The target was a NifU N-terminal domain-containing protein from Actinomycetota, possibly represented here by a single domain. Its binding site comprised a face of β-strands and the adjoining loops.

Target sequence: MDKLSIRIEETPNPNAHRYVLNRQVQEEAKGRFFAADDQPDEPLVLALVQVDGVTNVLLLPNSVTVNKDNERDWKAVDDATLAVIEDHFT

Starting 88-residue minibinder: DHESESESESEERKKIIKMISDILEDMLDSLQKLIQRLKEIIKELSGSGSDPSVVVKKALKKMLKYLMMFRAFLQEILYELQKKMQQQ

Backbone model:
Amino acid sequence: MDKLSIRIEETPNPNAHRYVLNRQVQEEAKGRFFAADDQPDEPLVLALVQVDGVTNVLLLPNSVTVNKDNERDWKAVDDATLAVIEDHFT
Amino acid sequence: DHESESESESEERKKIIKMISDILEDMLDSLQKLIQRLKEIIKELSGSGSDPSVVVKKALKKMLKYLMMFRAFLQEILYELQKKMQQQ
Repeated sequence: MDKLSIRIEETPNPNAHRYVLNRQVQEEAKGRFFAADDQPDEPLVLALVQVDGVTNVLLLPNSVTVNKDNERDWKAVDDATLAVIEDHFT
Repeated sequence: DHESESESESEERKKIIKMISDILEDMLDSLQKLIQRLKEIIKELSGSGSDPSVVVKKALKKMLKYLMMFRAFLQEILYELQKKMQQQ
């Protein structure tokens, strides 16, 4: 049994981080975009868009890209996002 | 996806991919500025309180959401292109 692995990658957008997982977060190959006001049904996606300072997320089969408000610091957003993802898979 | 290519064909493909990547970077840079300006405009309308501003504000918020979605998809396209450039 391998452990959950999450790698944070910076992107050319300083307000976007990509979280690459060794787990599948969706089956659909096409990206799915959610903003905070979308009220998605999926527990993982709902928890992600509700992280303080997150404006939108994009899901791919094995990654989540999170965008934050310009004013928020990545340390707080990363910590909360990792906690959400870890809670989902434990 | 590919067998090995000739050196000439590989260099031309890298040049084309770099041209596309540069266009995407310019689009993303412009889009980020537009999104920021639109956020500022929406914030200013929150202070006005007039009835017409409510209708305009709702339309601008919808526009902002679509622009953010467009940015997210362009970022993924750029990411995949940059991966191909690094893989050579």

All structures and binding effects described here were inferred by computation rather than observed. The target's strands presented hydrophobic F33, L58 and L60 alongside polar R18 and T65, while its loops supplied the stretch from T11 to N15 and the acidic D37, D38 and D69. The starting binder lay against this site through its second helix and served as the first running best.

Introducing M69->K gave a predicted decline in binding. The methionine, in the second helix, had rested against target F33, whereas the lysine variant could not be placed reliably. Adding charge at a hydrophobic contact may have been costly in this binder.

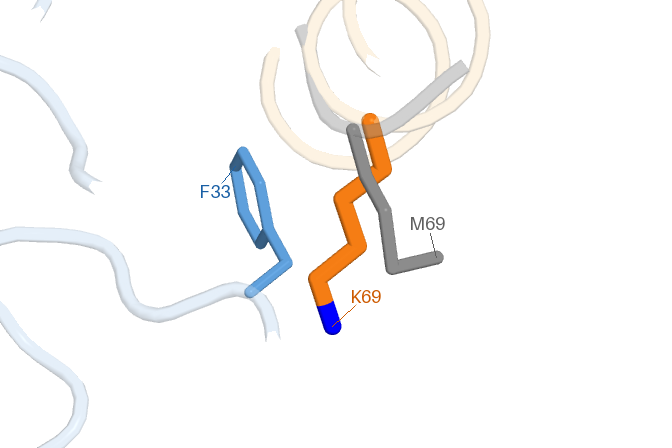
M69->K overlaid on the earlier pose near target F33, with the old side chain gray, the new one orange and target residues blue. Dashes in these pictures mark polar contacts in a single prediction; the text follows the consensus of the predictions, so the two can differ.

When A72->F was made, predicted recognition of the target deteriorated sharply. This second-helix alanine had fitted against target F33 and L58. No dependable pose emerged with phenylalanine, suggesting that a space suited to a methyl group could not take a ring.

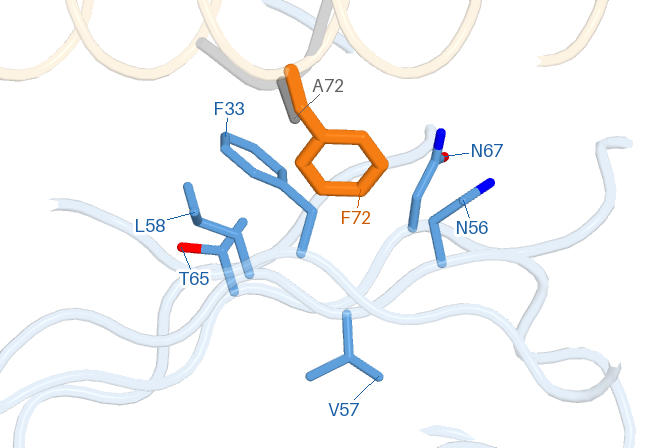
A72->F among target F33, L58 and their neighbours.

Under the E76->W variant, interaction was predicted to be strongly disfavoured. From the second helix, the glutamate had formed a salt bridge with target R18 and a hydrogen bond to T65 while lying against L58 and L60. Tryptophan replaced that charge with bulk, and the binding mode became uncertain.

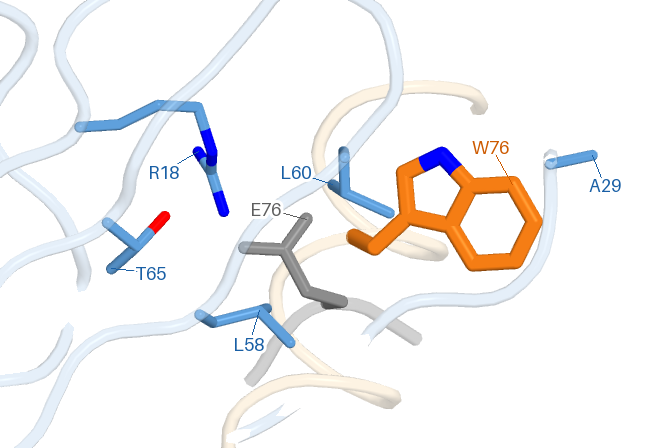
E76->W beside target R18, L58, L60 and T65.

With M69->D/E76->D installed, the design was computed to be a far inferior binder, and it lacked a reliable pose. Aspartate probably suited target F33 poorly at binder position 69, and at 76 may have been too short to reach target R18 and T65. The two effects could not be separated.

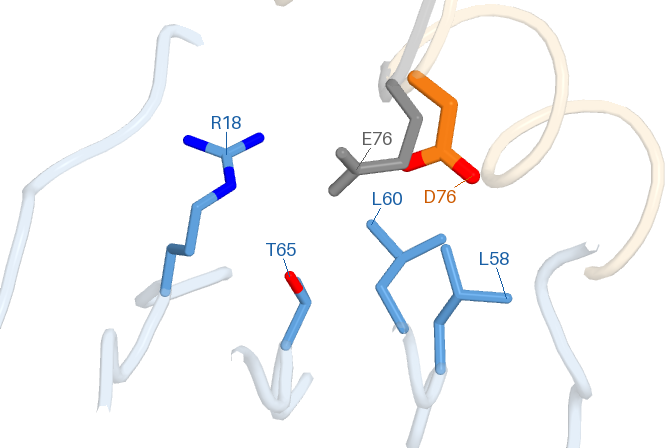
E76->D overlaid on the earlier pose, with target R18, L58, L60 and T65.

Once the binder acquired R71->Q, the modelled complex was more stable. The arginine, in the second helix, had only grazed target N13, N56 and N67, whereas glutamine hydrogen-bonded to N13. A shorter, neutral amide apparently made a better partner for that asparagine, and this design became the running best.

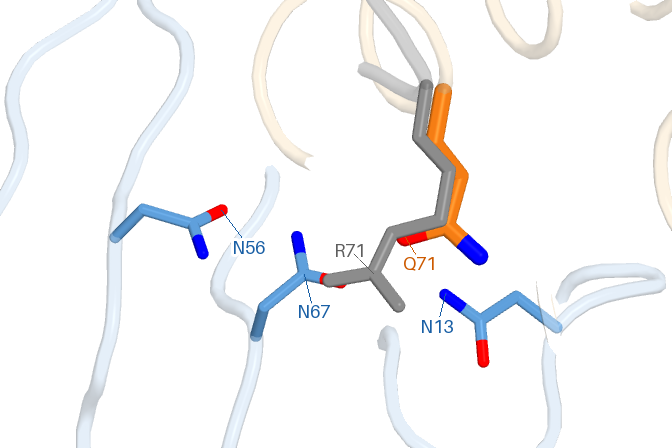
R71->Q near target N13, N56 and N67.

The binder's E9->G variant, modelled in complex, seemed to bind much as before. This first-helix position made no persistent contact with the target with either residue, and the mutation was not retained.

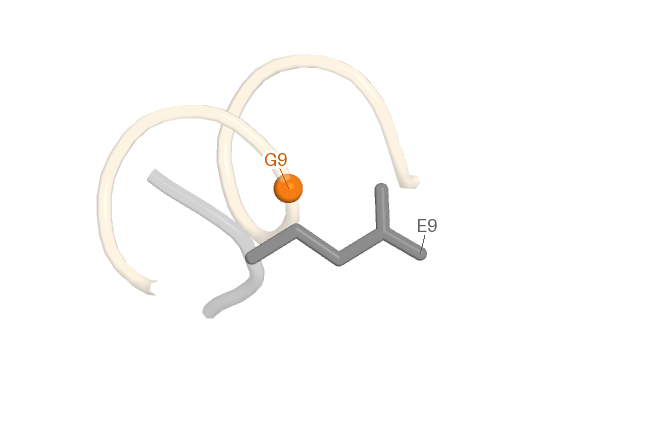
Binder E9->G, with no target residue near enough to be drawn.

Introducing M69->K again, now alongside Q71, gave no appreciable shift in predicted binding. Lysine lay against target F33 as methionine had, presumably through its aliphatic stem. Its earlier cost thus appeared to depend on the rest of the interface, although M69 was still kept.

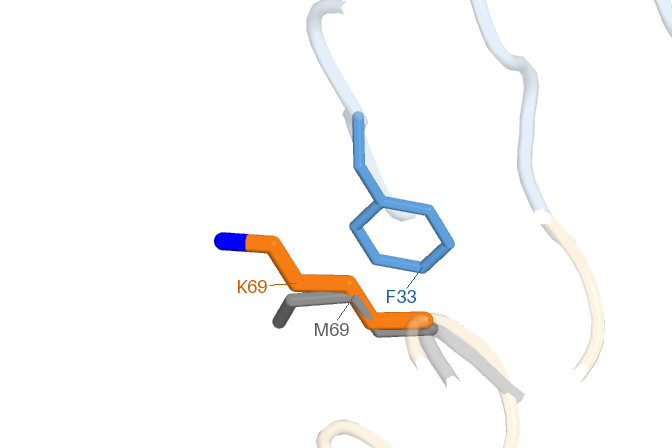
M69->K beside target F33.

When L28->I/Q32->N was made in the first helix, predicted recognition improved. L28 had lacked a lasting contact, but isoleucine settled against target N13. Q32 had merely brushed target N13, P14 and N15, but asparagine hydrogen-bonded to N13. Elsewhere, binder K39 gained a salt bridge with target D69 and binder L78 met target P12, while binder A72 parted from target L58. Both mutations entered the running best, their individual contributions unresolved by this design.

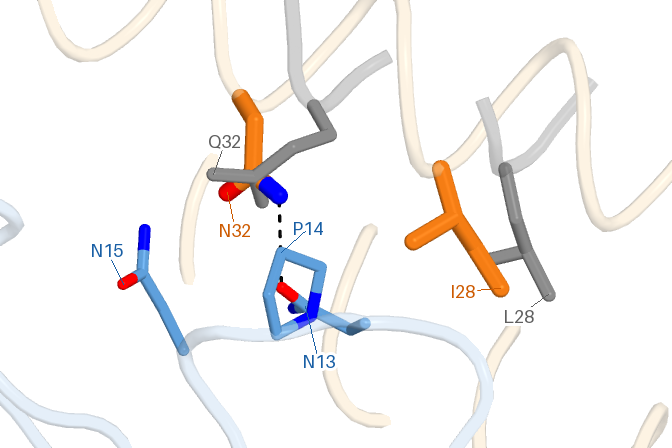
L28->I/Q32->N beside target N13, P14 and N15.

Under the N32->Q reversion, the modelled interaction was disfavoured. Glutamine still hydrogen-bonded to target N13, but binder I28 lost its contact with that residue. This isolated a contribution from N32, whose shorter chain perhaps allowed the hydrogen bond and the neighbouring packing to coexist.

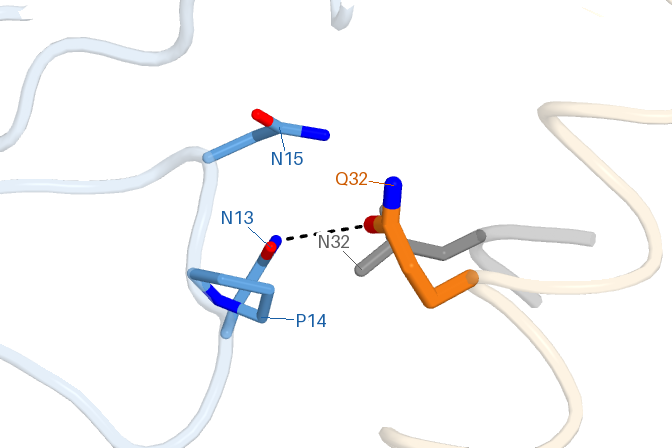
N32->Q beside target N13, P14 and N15.

With N32->H installed, the design was predicted to be an inferior binder. Histidine kept the hydrogen bond to target N13 and reached P14, while binder I28, Q36 and A72 gained contacts with target P12, N70 and L58, respectively. However, binder K39 lost its salt bridge to target D69, and binder K65 and F73 left target A35 and G31. The ring may have shifted the binder into a poorer overall fit.

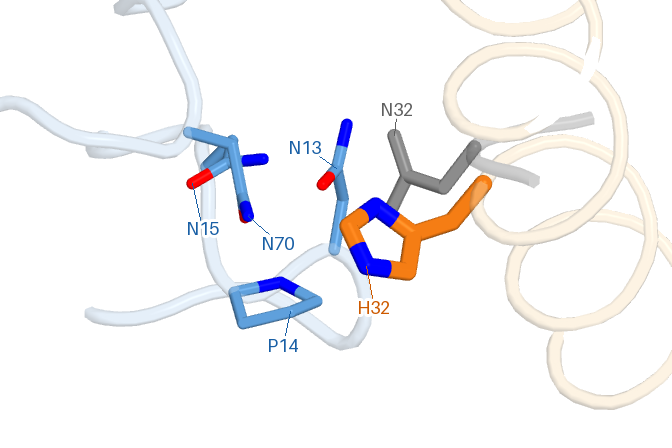
N32->H near target N13, P14, N15 and N70.

Once the binder acquired K65->L, the computed complex was less stable. This second-helix lysine had touched target A35 and formed salt bridges with D37 and D38. Leucine leaned on target F33 instead, which apparently did not repay the loss of charge pairing with the acidic loop.

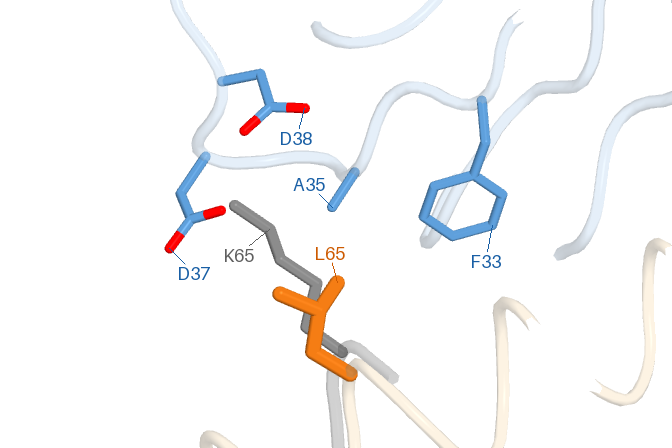
K65->L among target F33, A35, D37 and D38.

The Q71->W variant, modelled with the target, seemed a much weaker binder. In the running best, the glutamine by now only skimmed target N13 and N67, yet replacing it left no trustworthy pose. An indole was probably too large for these polar surroundings.

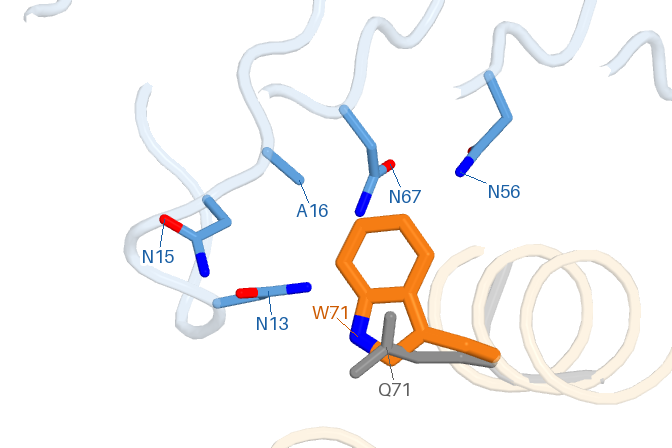
Q71->W overlaid on the earlier pose, near target N13, N15, A16, N56 and N67.

Introducing M69->V brought a decline in predicted binding. Valine still touched target F33, but binder K65 lost its salt bridge to target D37, and binder F73 separated from target G31 and L58. A short, branched residue may have reached F33 only by displacing the helix, unlike the longer methionine or lysine.

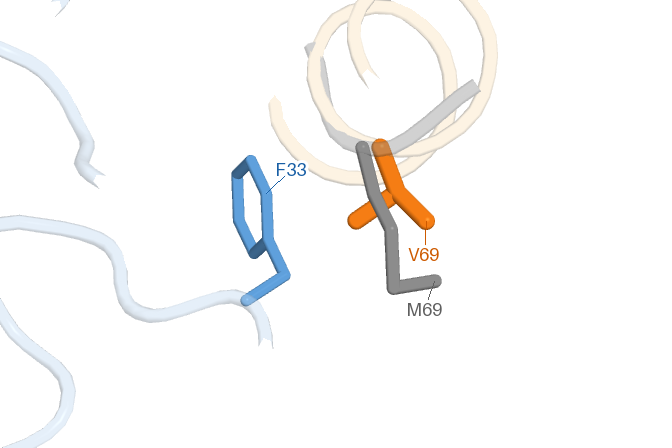
M69->V beside target F33.

When K65->Y/Q75->D was made, modelled recognition deteriorated markedly. Tyrosine contacted target F33, A35 and D38 and hydrogen-bonded to D38, but gave up the lysine's salt bridges. Further along the second helix, aspartate stayed against target N13 without the glutamine's hydrogen bond. Binder Q36 also met target N70. Either loss of polar pairing could have contributed, as could a more negative binder surface facing acidic loops.

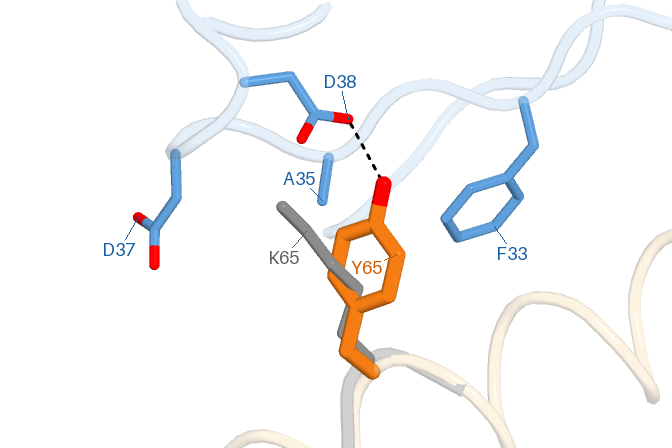
K65->Y among target F33, A35, D37 and D38.

Under the E25->L/Q71->K variant, interaction was computed to be heavily disfavoured. First-helix E25 had rested on target P12, and binder Q71 had lightly touched target N13 and N67. Lysine restored the positive charge once carried by R71, but without a credible pose the contacts could not show which mutation was responsible.

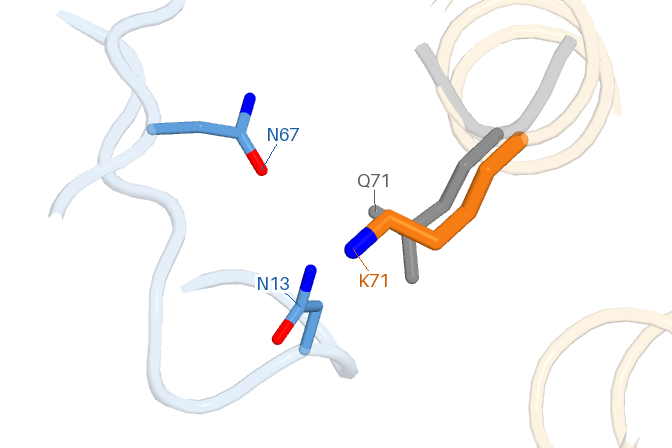
Q71->K near target N13 and N67.

With Q75->N installed, the design was predicted to be a superior binder. Glutamine had lain against target N13 and hydrogen-bonded to it. Asparagine kept the packing while bonding to the N13 backbone and to target T11. Binder Y79 gained contacts with target T11 and P12, and binder E80 formed a salt bridge with target R18, although binder E76 left target L60. The shorter amide plausibly let the helix sit closer to the loop, and the mutation joined the running best.

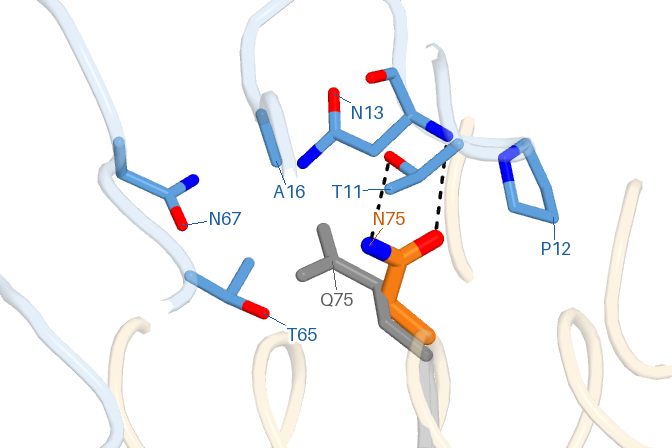
Q75->N among target T11, P12, N13 and their neighbours.

Once the binder acquired N75->Y, the modelled complex was far less stable. Tyrosine lay over target P12 and N13 but made none of the asparagine's hydrogen bonds. Binder I28 and N32 lost their interactions with target N13, and binder K39 its bridge to target D69. Binder Q82 reached target P12, while binder K83 approached the like-charged target R18. The ring seemed to have levered the first helix away.

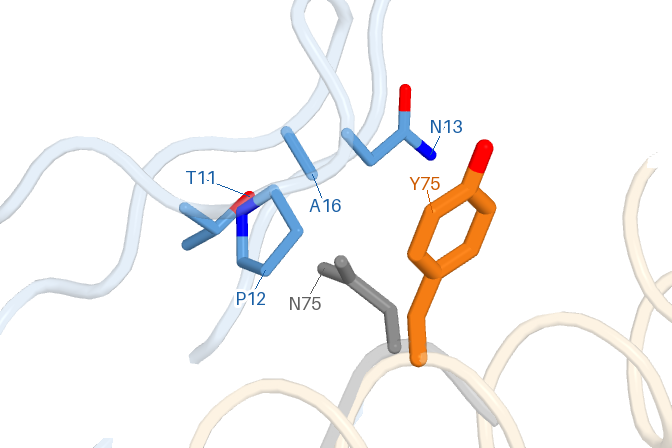
N75->Y beside target T11, P12, N13 and A16.

The Q82->E variant, modelled in complex, seemed about equal as a binder. Both residues, late in the second helix, only grazed target P12, so the new charge had no evident partner. The mutation was not retained.

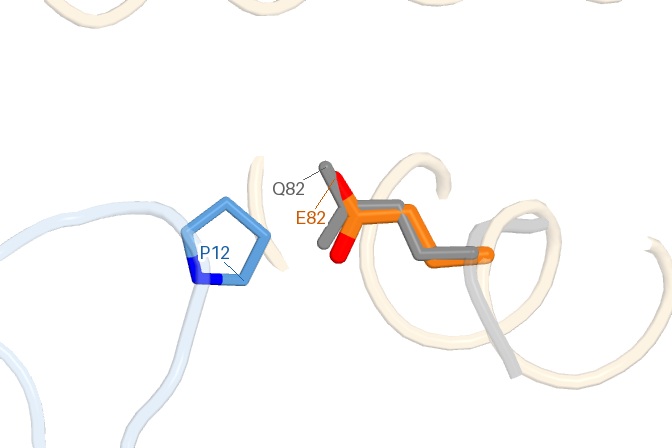
Q82->E near target P12.

The best design overall therefore carried L28->I/Q32->N/R71->Q/Q75->N. It had a confidently modelled interface and was predicted to bind far better than the starting design.

Final sequence: DHESESESESEERKKIIKMISDILEDMIDSLNKLIQRLKEIIKELSGSGSDPSVVVKKALKKMLKYLMMFQAFLNEILYELQKKMQQQ

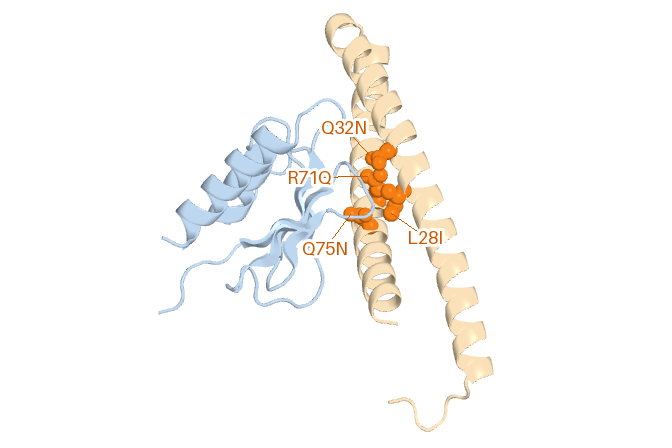
The final complex, with the target pale blue, the binder pale orange and side chains differing from the start as orange spheres.

Taken together, the predictions favoured a binder that met the target's T11 to N13 loop with neutral amides: asparagine at binder positions 32 and 75 and glutamine at 71. I28 packed alongside them, although its separate benefit was not established. Length mattered, since glutamine was poorer at both 32 and 75 despite forming hydrogen bonds.

Over target F33 and L58, the favoured binder surface had a small A72 and a long, flexible residue at 69, with methionine the safest choice. Binder M68, F73, L78 and Y79 added packing but were never varied. The preferred charges complemented the target, with binder K65 facing target D37 and D38 and binder E76 facing target R18, supported by the untested salt bridges of binder K39 and E80. The predictions argued against aromatic bulk at binder positions 32, 71, 72, 75 and 76, against valine at 69, and against trading salt bridges for hydrophobic contact.